Side-chain replacements in a minibinder against a bacterial LEA-2 domain protein

The target was a bacterial late embryogenesis abundant protein LEA-2 subgroup domain-containing protein.

Target sequence: MYKFLSLVAALLVLSSCTFYEPEFRGGESISDVKLEGKELHLRAGAKVYNPNGYAIKVKPSTLDIFVNEEFMGQVHLDKKFKMKAKQETMIDAPLTATLADGAMFRAMRLAGEENVTVRMQGKVKAGVWFVSKKVDVNESRSLNAMNLNLNL

Starting binder sequence: MSFRESLFTMAIIVVLILLIYMLKYFKEEVREALKEAKDDNGGHGDGGGGGVVDLEIILERLDAAIDKLETWEKEEKEALKESKKNN

Predicted complex (target, then binder):
């Protein structure tokens, strides 16, 4: 009886992938920035509270970066990190960023652009216990060249 | 501001840092090329009037792009701090 109920409960947990957004709790930092050849290496830090009753593991993943719909490069998470259940965790994530061919000349054109849209696209590998899922990411935001004058 | 928007802001800051570092690296290569062009002698390509002036124009464009990117980085960092405070 109890073994069957435990199996059913485990199946319900696996099929019930409710995600409550983590919360930043300060300590945001970018450090150890090093340019090695075509690769920029850095560490991104933040204190993050996970309100879920389960730990969330983020596995190495790569996101493509577009600026005005032109491919600029990739950002790769080099090592997994874990957000422990119902507590704050100091995240220290090593990242490697690479530029696509010709991206440097495209970046120089940004001085003449009024509107810049940054888009990140890819799949992030996330795990809960022994279950892994690829989460699609396709997020964009506009950076307006006139934002300096919109402090009104 | 949601966690998703704050995470995107941090990612934008990373991208801006990447671009700034790469442009500064390229700027130093252009600066060294300009210095060598002037040291070889004033007549190296200057008789045609093109090589040194072209490098100086590239440096100006690089400086402008770097300044704009650094301004955006500062603004995004400030937005991230205000989002946390208001959360």
């Amino acid at each position: 009886m109890y073994k069957f109920l435990s199996l059913v409960a485990a199946l319900l947990v696996l099929s019930s992938c409710t995600f409550y957004e983590p919360e930043f709790r300060g300590g945001e930092s970018i450090s150890d920035v090093k340019l090695e050849g075509k690769e920029l290496h850095l560490r991104a830090g933040a204190k993050v509270y996970n309100p879920n009753g389960y730990a969330i593991k983020v596995k190495p993943s790569t996101l493509d970066i577009f600026v005005n719909e032109e491919f600029m490069g990739q950002v790769h998470l080099d090592k997994k990190f874990k957000m422990k259940a119902k507590q704050e965790t100091m995240i220290d994530a090593p990242l490697t960023a690479t530029l696509a061919d010709g991206a440097m000349f495209r970046a120089m054109r940004l001085a003449g652009e009024e509107n810049v849209t940054v888009r990140m696209q890819g799949k992030v590998k996330a795990g809960v216990w022994f279950v892994s899922k690829k989460v699609d990411v396709n997020e964009s935001r506009s950076l307006n060249a006139m934002n300096l004058n919109l402090n009104l | 501001m949601s966690f998703r928007e704050s995470l995107f802001t941090m990612a934008i800051i990373v991208v801006l840092i990447l671009l700034i570092y790469m442009l500064k690296y390229f700027k130093e290569e252009v600066r060294e090329a300009l210095k060598e062009a002037k040291d070889d002698n004033g007549g190296h390509g200057d008789g045609g009037g093109g090589g040194v002036v072209d490098l100086e124009i590239i440096l100006e464009r690089l400086d402008a792009a770097i300044d704009k990117l650094e301004t955006w980085e500062k603004e995004e960092k400030e937005a991230l701090k205000e989002s946390k405070k208001n959360n």

No binding measurements entered into this account; every structure and effect was predicted by computation.

The first candidate combined S6F/R61M/W72F. In the starting binder, Ser6 grazed target Phe24, Arg61 grazed target Ala111, and Trp72 lay against target Val116 and Leu143. The set was a probable improvement and became the baseline, the best design so far. Phe6 packed on target Phe24 and Ala46, Met61 reached target Met108, and Phe72 kept the tryptophan's partners. Added nonpolar contact may have helped, though no single replacement could be credited.

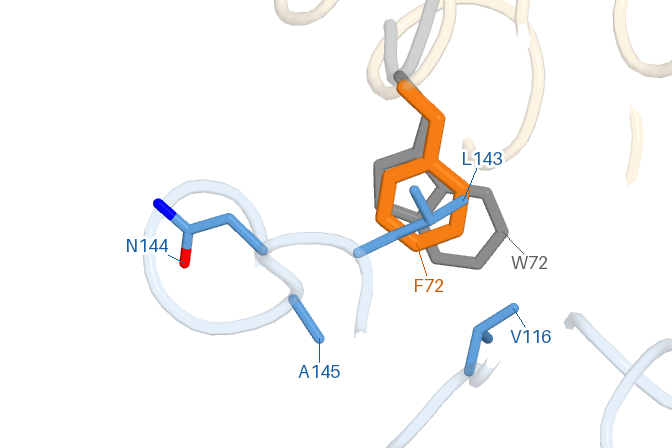
W72F is shown beside target Val116 and Leu143, with the old side chain gray, the new one orange and target residues blue. The close-ups each come from a single predicted structure, whose polar contacts are dashed; the text goes by what most predictions agree on, which may be fewer bonds.

V14A/K68A shortened two binder side chains. Val14 had rested on target Leu42, while Lys68 packed on target Ala111 and hydrogen-bonded to the backbone of Leu110 and Glu113. The predicted effect on binding was unfavorable. Both alanines made only glancing contact, and the hydrogen bonds disappeared. Either the lost packing or the lost polar anchor could have been responsible.

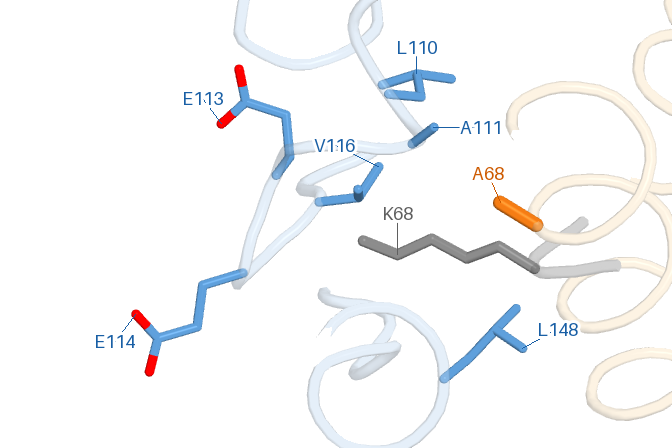
K68A is shown with target Leu110, Ala111 and Glu113.

In F3L/L80A, the binder gave up Phe3, which contacted target Pro22, Val48 and Met83 and shared a backbone hydrogen bond with Pro22. Leu80 had only brushed target Phe24 and Glu28. The pair was expected to weaken binding. Leu3 touched target Glu21 and Pro22 but lost the hydrogen bond and the other partners, and Ala80 made no steady contact. Leucine perhaps could not fill the space occupied by the ring.

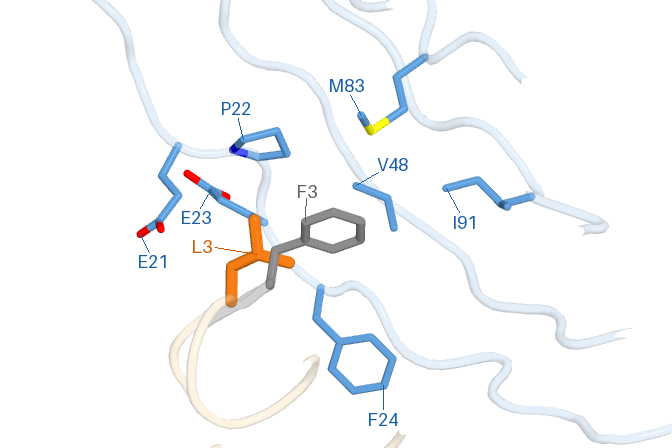
F3L is shown with target Glu21, Pro22, Val48 and Met83.

S2N/K68H altered binder Ser2, at the fringe of target Glu21 and Pro22, and again removed Lys68 from the target backbone at Leu110 and Glu113. Predicted binding deteriorated. Asn2 remained peripheral, His68 lay against target Leu150 without the hydrogen bonds, and binder Phe72 lost target Val116. Together with the alanine result, this suggested that lysine's long reach to backbone carbonyls mattered, although neither test changed it alone.

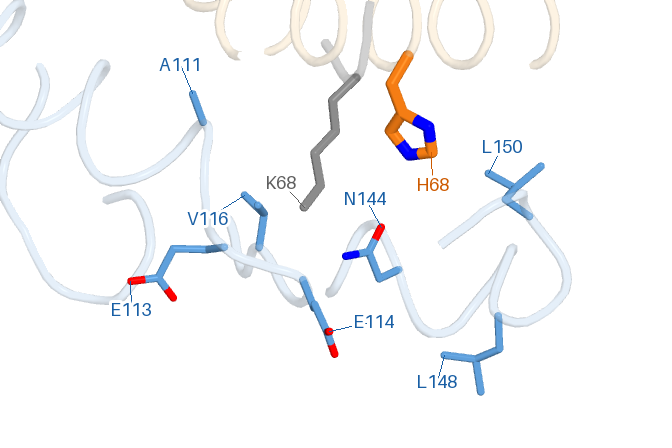
K68H is shown with target Ala111, Glu113 and Leu150.

F3M/T9V/L23F involved three contacts of the binder's first helix: Phe3 with target Pro22, Val48 and Met83, the Thr9 hydrogen bond to target Arg141, and Leu23 with target Met104 and Ala107. Modelled binding fell below the baseline. The binder could not be placed reliably, so its new contacts were unknown. Valine lacks threonine's hydroxyl, which offered one possible cause.

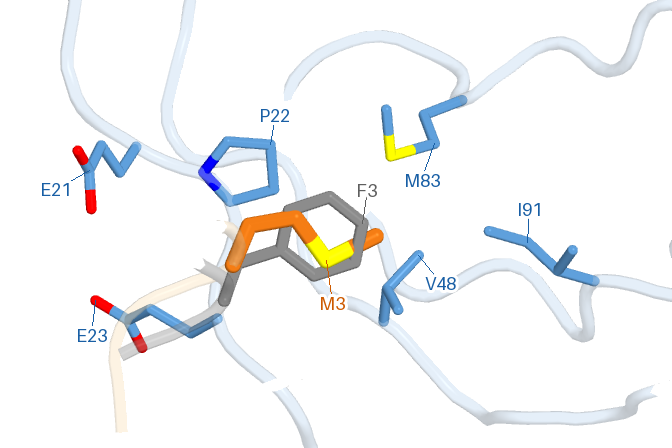
F3M is shown with target Pro22, Val48 and Met83.

F3D/R4I/L69V replaced the same binder phenylalanine, along with Arg4, which lay against target Glu21, and Leu69, which skimmed target Leu110. Following these replacements, the complex was predicted to be far less stable. Again the binding arrangement was uncertain. Putting a carboxylate among nonpolar residues and removing a positive charge beside a glutamate were both plausible penalties.

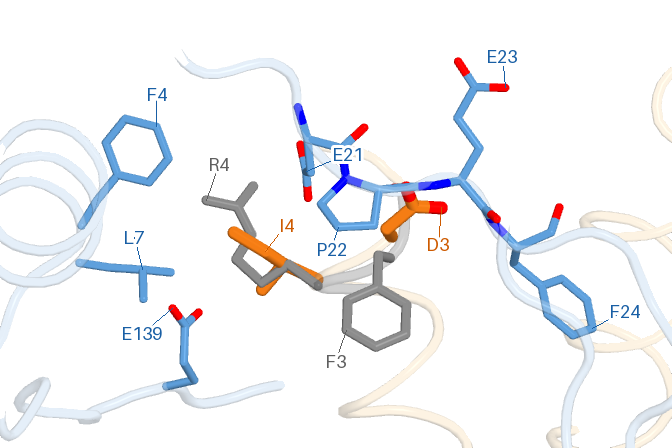
F3D/R4I is shown near target Glu21, Pro22 and Phe24, with the variant laid onto the earlier design's pose.

T9Y/M10N changed binder Thr9, the partner of target Arg141, and Met10, which packed on target Ile30. This was a probable impairment. No dependable model of the complex emerged. Tyrosine may have been too long to reproduce the threonine's hydrogen bond, and polar asparagine may have suited the isoleucine poorly.

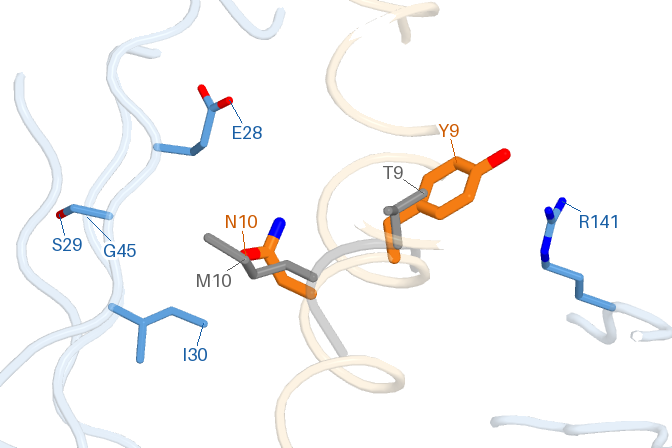
T9Y/M10N is shown with target Ile30 and Arg141.

F6G/L80W removed the binder ring resting on target Phe24 and Ala46 and enlarged Leu80, at the edge of target Phe24 and Glu28. The computed effect on binding was roughly nil, and the baseline stood. Gly6 hardly reached Phe24, whereas Trp80 packed on both Phe24 and Glu28. One ring may have compensated for the other, or neither position contributed much.

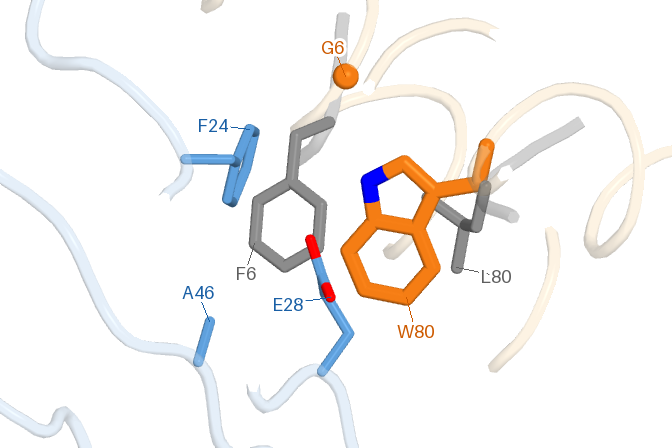
F6G/L80W is shown with target Phe24, Glu28 and Ala46.

S2P/M22S replaced binder Ser2, loosely beside target Glu21 and Pro22, and Met22, which packed on target Leu35 and Leu99. The pair was expected to strengthen binding and was carried forward. Pro2 and Ser22 both touched the target only lightly, so contacts did not explain the gain. Proline may have stiffened the loop leading into the first helix.

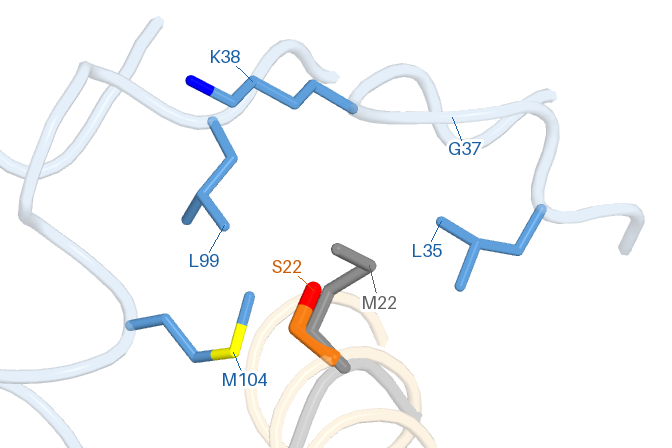
M22S is shown with target Leu35, Leu99 and Met104.

In F8V/Y25K, binder Phe8 had spread across target Met120, Glu139, Ser140 and Arg141, while Tyr25 had no steady partner. Predicted binding improved, and this candidate became the baseline. Val8 kept Met120 and Glu139, and Lys25 packed on target Leu35. Binder Ile12, Val14 and Tyr21 also gained target Met120, Val75 and Leu40, respectively. The smaller residue at position 8 may have let the helix settle closer, but its effect was not isolated.

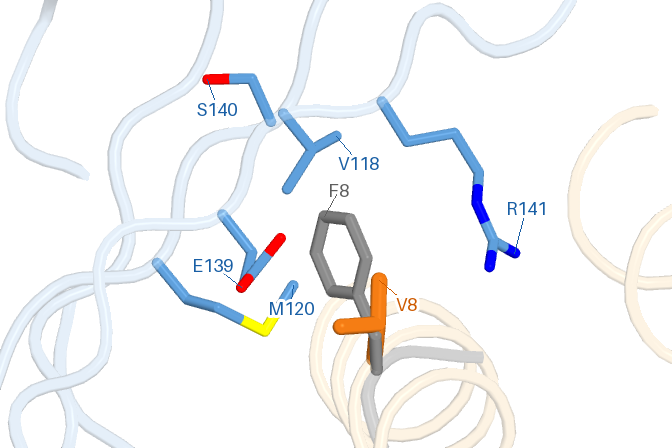
F8V is shown with target Met120, Glu139, Ser140 and Arg141.

A11I enlarged a binder alanine whose methyl group touched target Met120. Modelled binding improved over the baseline, and the replacement was kept. Ile11 retained Met120 and also reached target Leu63 and Val75. Because it was the only replacement, the gain could be assigned to it. The branched hydrocarbon probably filled a nonpolar space over the target's strands that alanine had left open.

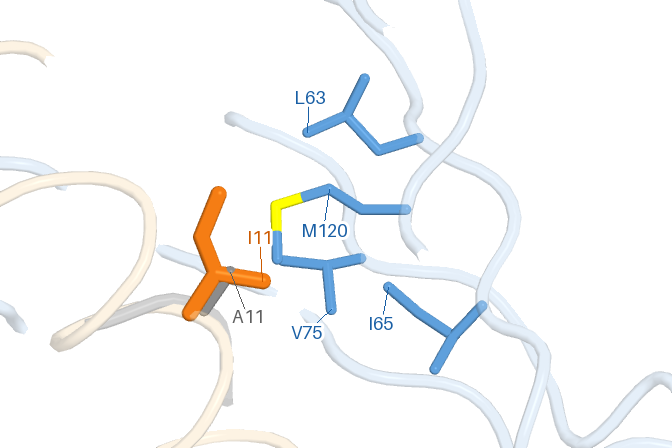
A11I is shown with target Leu63, Val75 and Met120.

L80R introduced a charge where binder Leu80 now packed on target Glu28. Following this replacement, the complex was predicted to be less stable. Arg80 kept the packing and added a salt bridge to Glu28, so the contacts alone did not account for the decline. An exposed ion pair may not repay the cost of shedding water and immobilizing a flexible side chain.

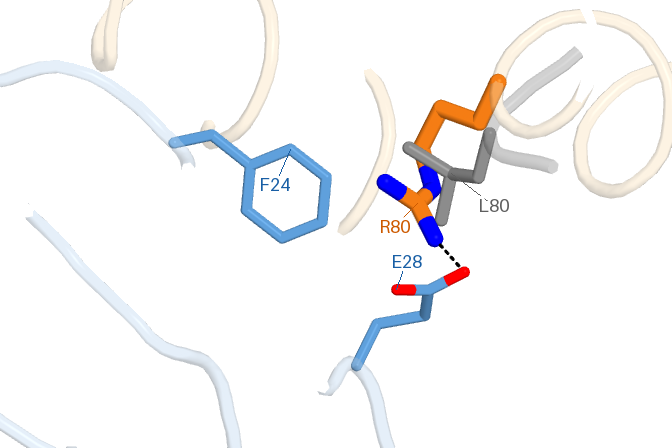
L80R is shown with target Phe24 and Glu28.

T71K/E76Q changed binder Thr71, which grazed target Ala145, and Glu76, which formed a salt bridge with target Arg141 and packed on Leu143. The pair made little probable difference to binding and was not adopted. Lys71 had no steady contact, while Gln76 hydrogen-bonded to Arg141. A neutral polar partner apparently served that arginine about as well as a charged one.

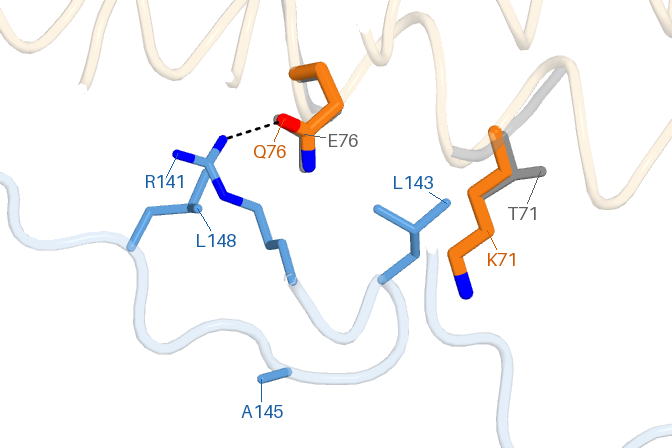
T71K/E76Q is shown with target Arg141, Leu143 and Ala145.

Y21F removed the hydroxyl from binder Tyr21, which lay against target Val33, Leu35 and Leu40. The predicted effect on binding was negligible, and tyrosine stayed. Phe21 kept the same partners, suggesting that the ring supplied the useful contact with this aliphatic patch.

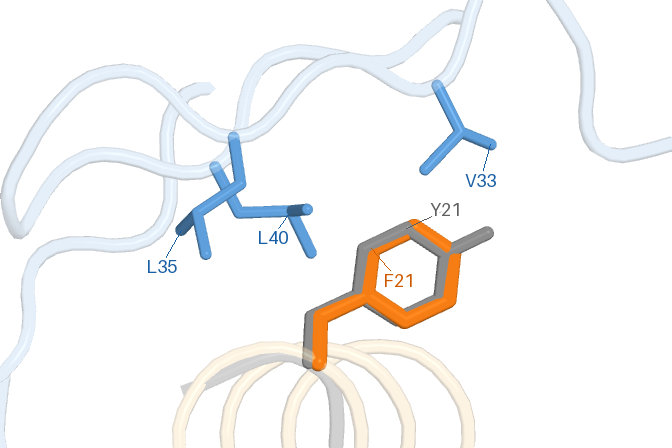
Y21F is shown with target Val33, Leu35 and Leu40.

V14I/D46P lengthened binder Val14, which touched target Leu42 and Val75, and replaced Asp46, which had no stable target contact. The pair was expected to leave binding about unchanged, so the baseline remained. Ile14 kept Leu42 but lost Val75, and Pro46 stayed clear of the interface. Valine seemed large enough for this site already.

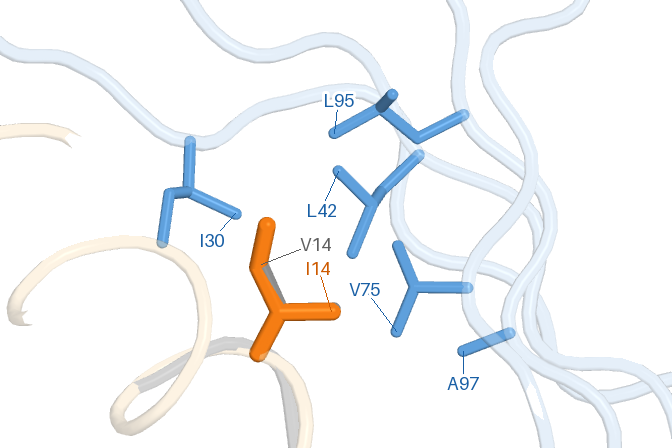
V14I is shown with target Leu42 and Val75.

F6M/I17F/L62N altered binder Phe6 on target Phe24 and Ala46, Ile17 on target Ile30 and Leu40, and Leu62 on target Met108. Predicted binding deteriorated sharply. Met6 kept its partners, Phe17 traded Ile30 for Val33, and Asn62 still lay against Met108. Binder Met10 also lost Ile30. Uncovering that isoleucine and setting an amide against methionine were possible causes that could not be separated.

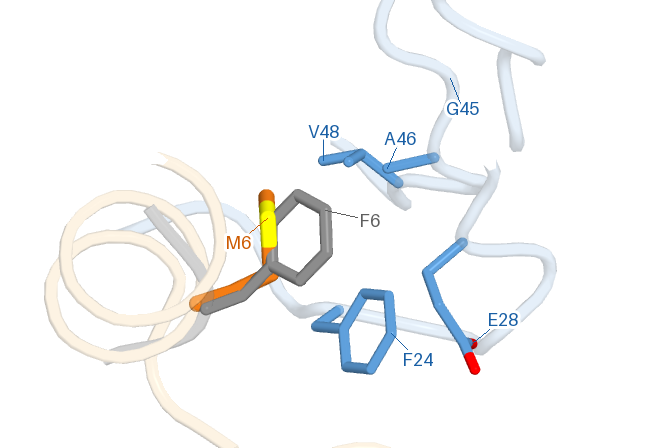
F6M is shown with target Phe24 and Ala46.

L23T/L62F/F72M replaced binder Leu23 on target Met104 and Ala107, Leu62 on target Met108, and Phe72 on target Val116, Leu143, Asn144 and Ala145. Modelled binding fell far below the baseline. Thr23 only brushed Met104, Phe62 stayed on Met108, and Met72 kept just Val116 and Leu143. Binder Met61, Ala65 and Lys68 also lost interactions with target Met108 or Ala111, suggesting that the second helix sat less snugly.

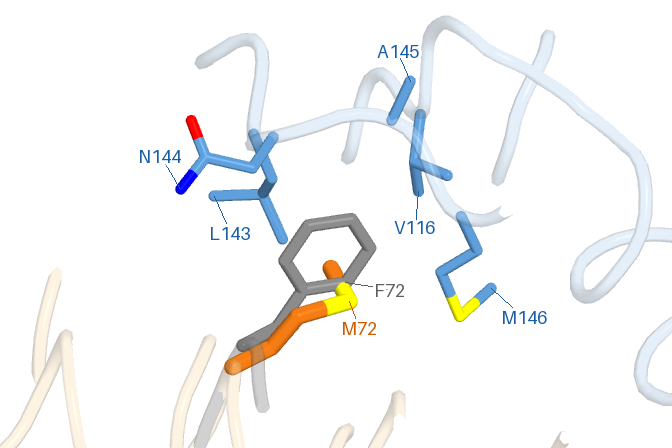
F72M is shown with target Val116, Leu143, Asn144 and Ala145.

The best design was therefore the baseline established by A11I, carrying S2P/S6F/F8V/A11I/M22S/Y25K/R61M/W72F. It was predicted to bind far better than the starting binder, and its interface was modelled with confidence.

Final binder sequence: MPFREFLVTMIIIVVLILLIYSLKKFKEEVREALKEAKDDNGGHGDGGGGGVVDLEIILEMLDAAIDKLETFEKEEKEALKESKKNN

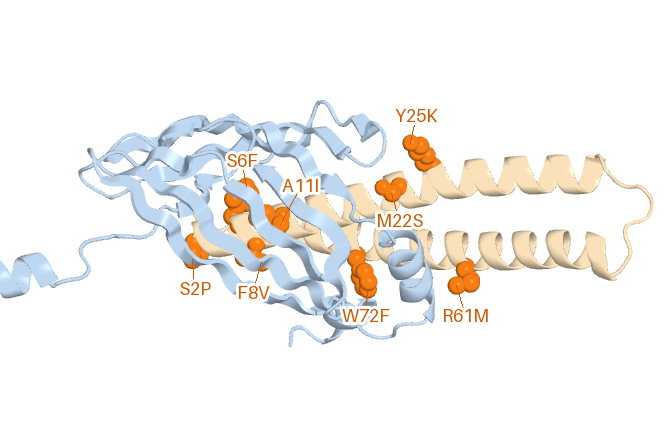
The whole final complex is shown with the target pale blue, the binder pale orange and side chains that differ from the start as orange spheres.

The predictions favored a binder that covered the target's nonpolar strands with well-fitted side chains. The clearest preference was isoleucine over alanine at binder position 11, against target Leu63, Val75 and Met120. Around it, the favored design had a small branched residue at 8, valine or isoleucine at 14, Met10 and Ile17 on target Ile30, and an aromatic ring at 21.

Evidence from combined replacements also favored keeping binder Phe3 by target Pro22 and Val48, leucines at 23 and 62 against the target helix bearing Met104 and Met108, and a ring at 72 over target Val116 and Leu143. The preferred polar contacts were binder Lys68 to the target backbone, and Thr9 with either glutamate or glutamine at 76 to target Arg141. The predictions argued against arginine at binder position 80 and, less directly, against shortening Lys68, replacing Phe3, or putting polar side chains at 10, 23 and 62.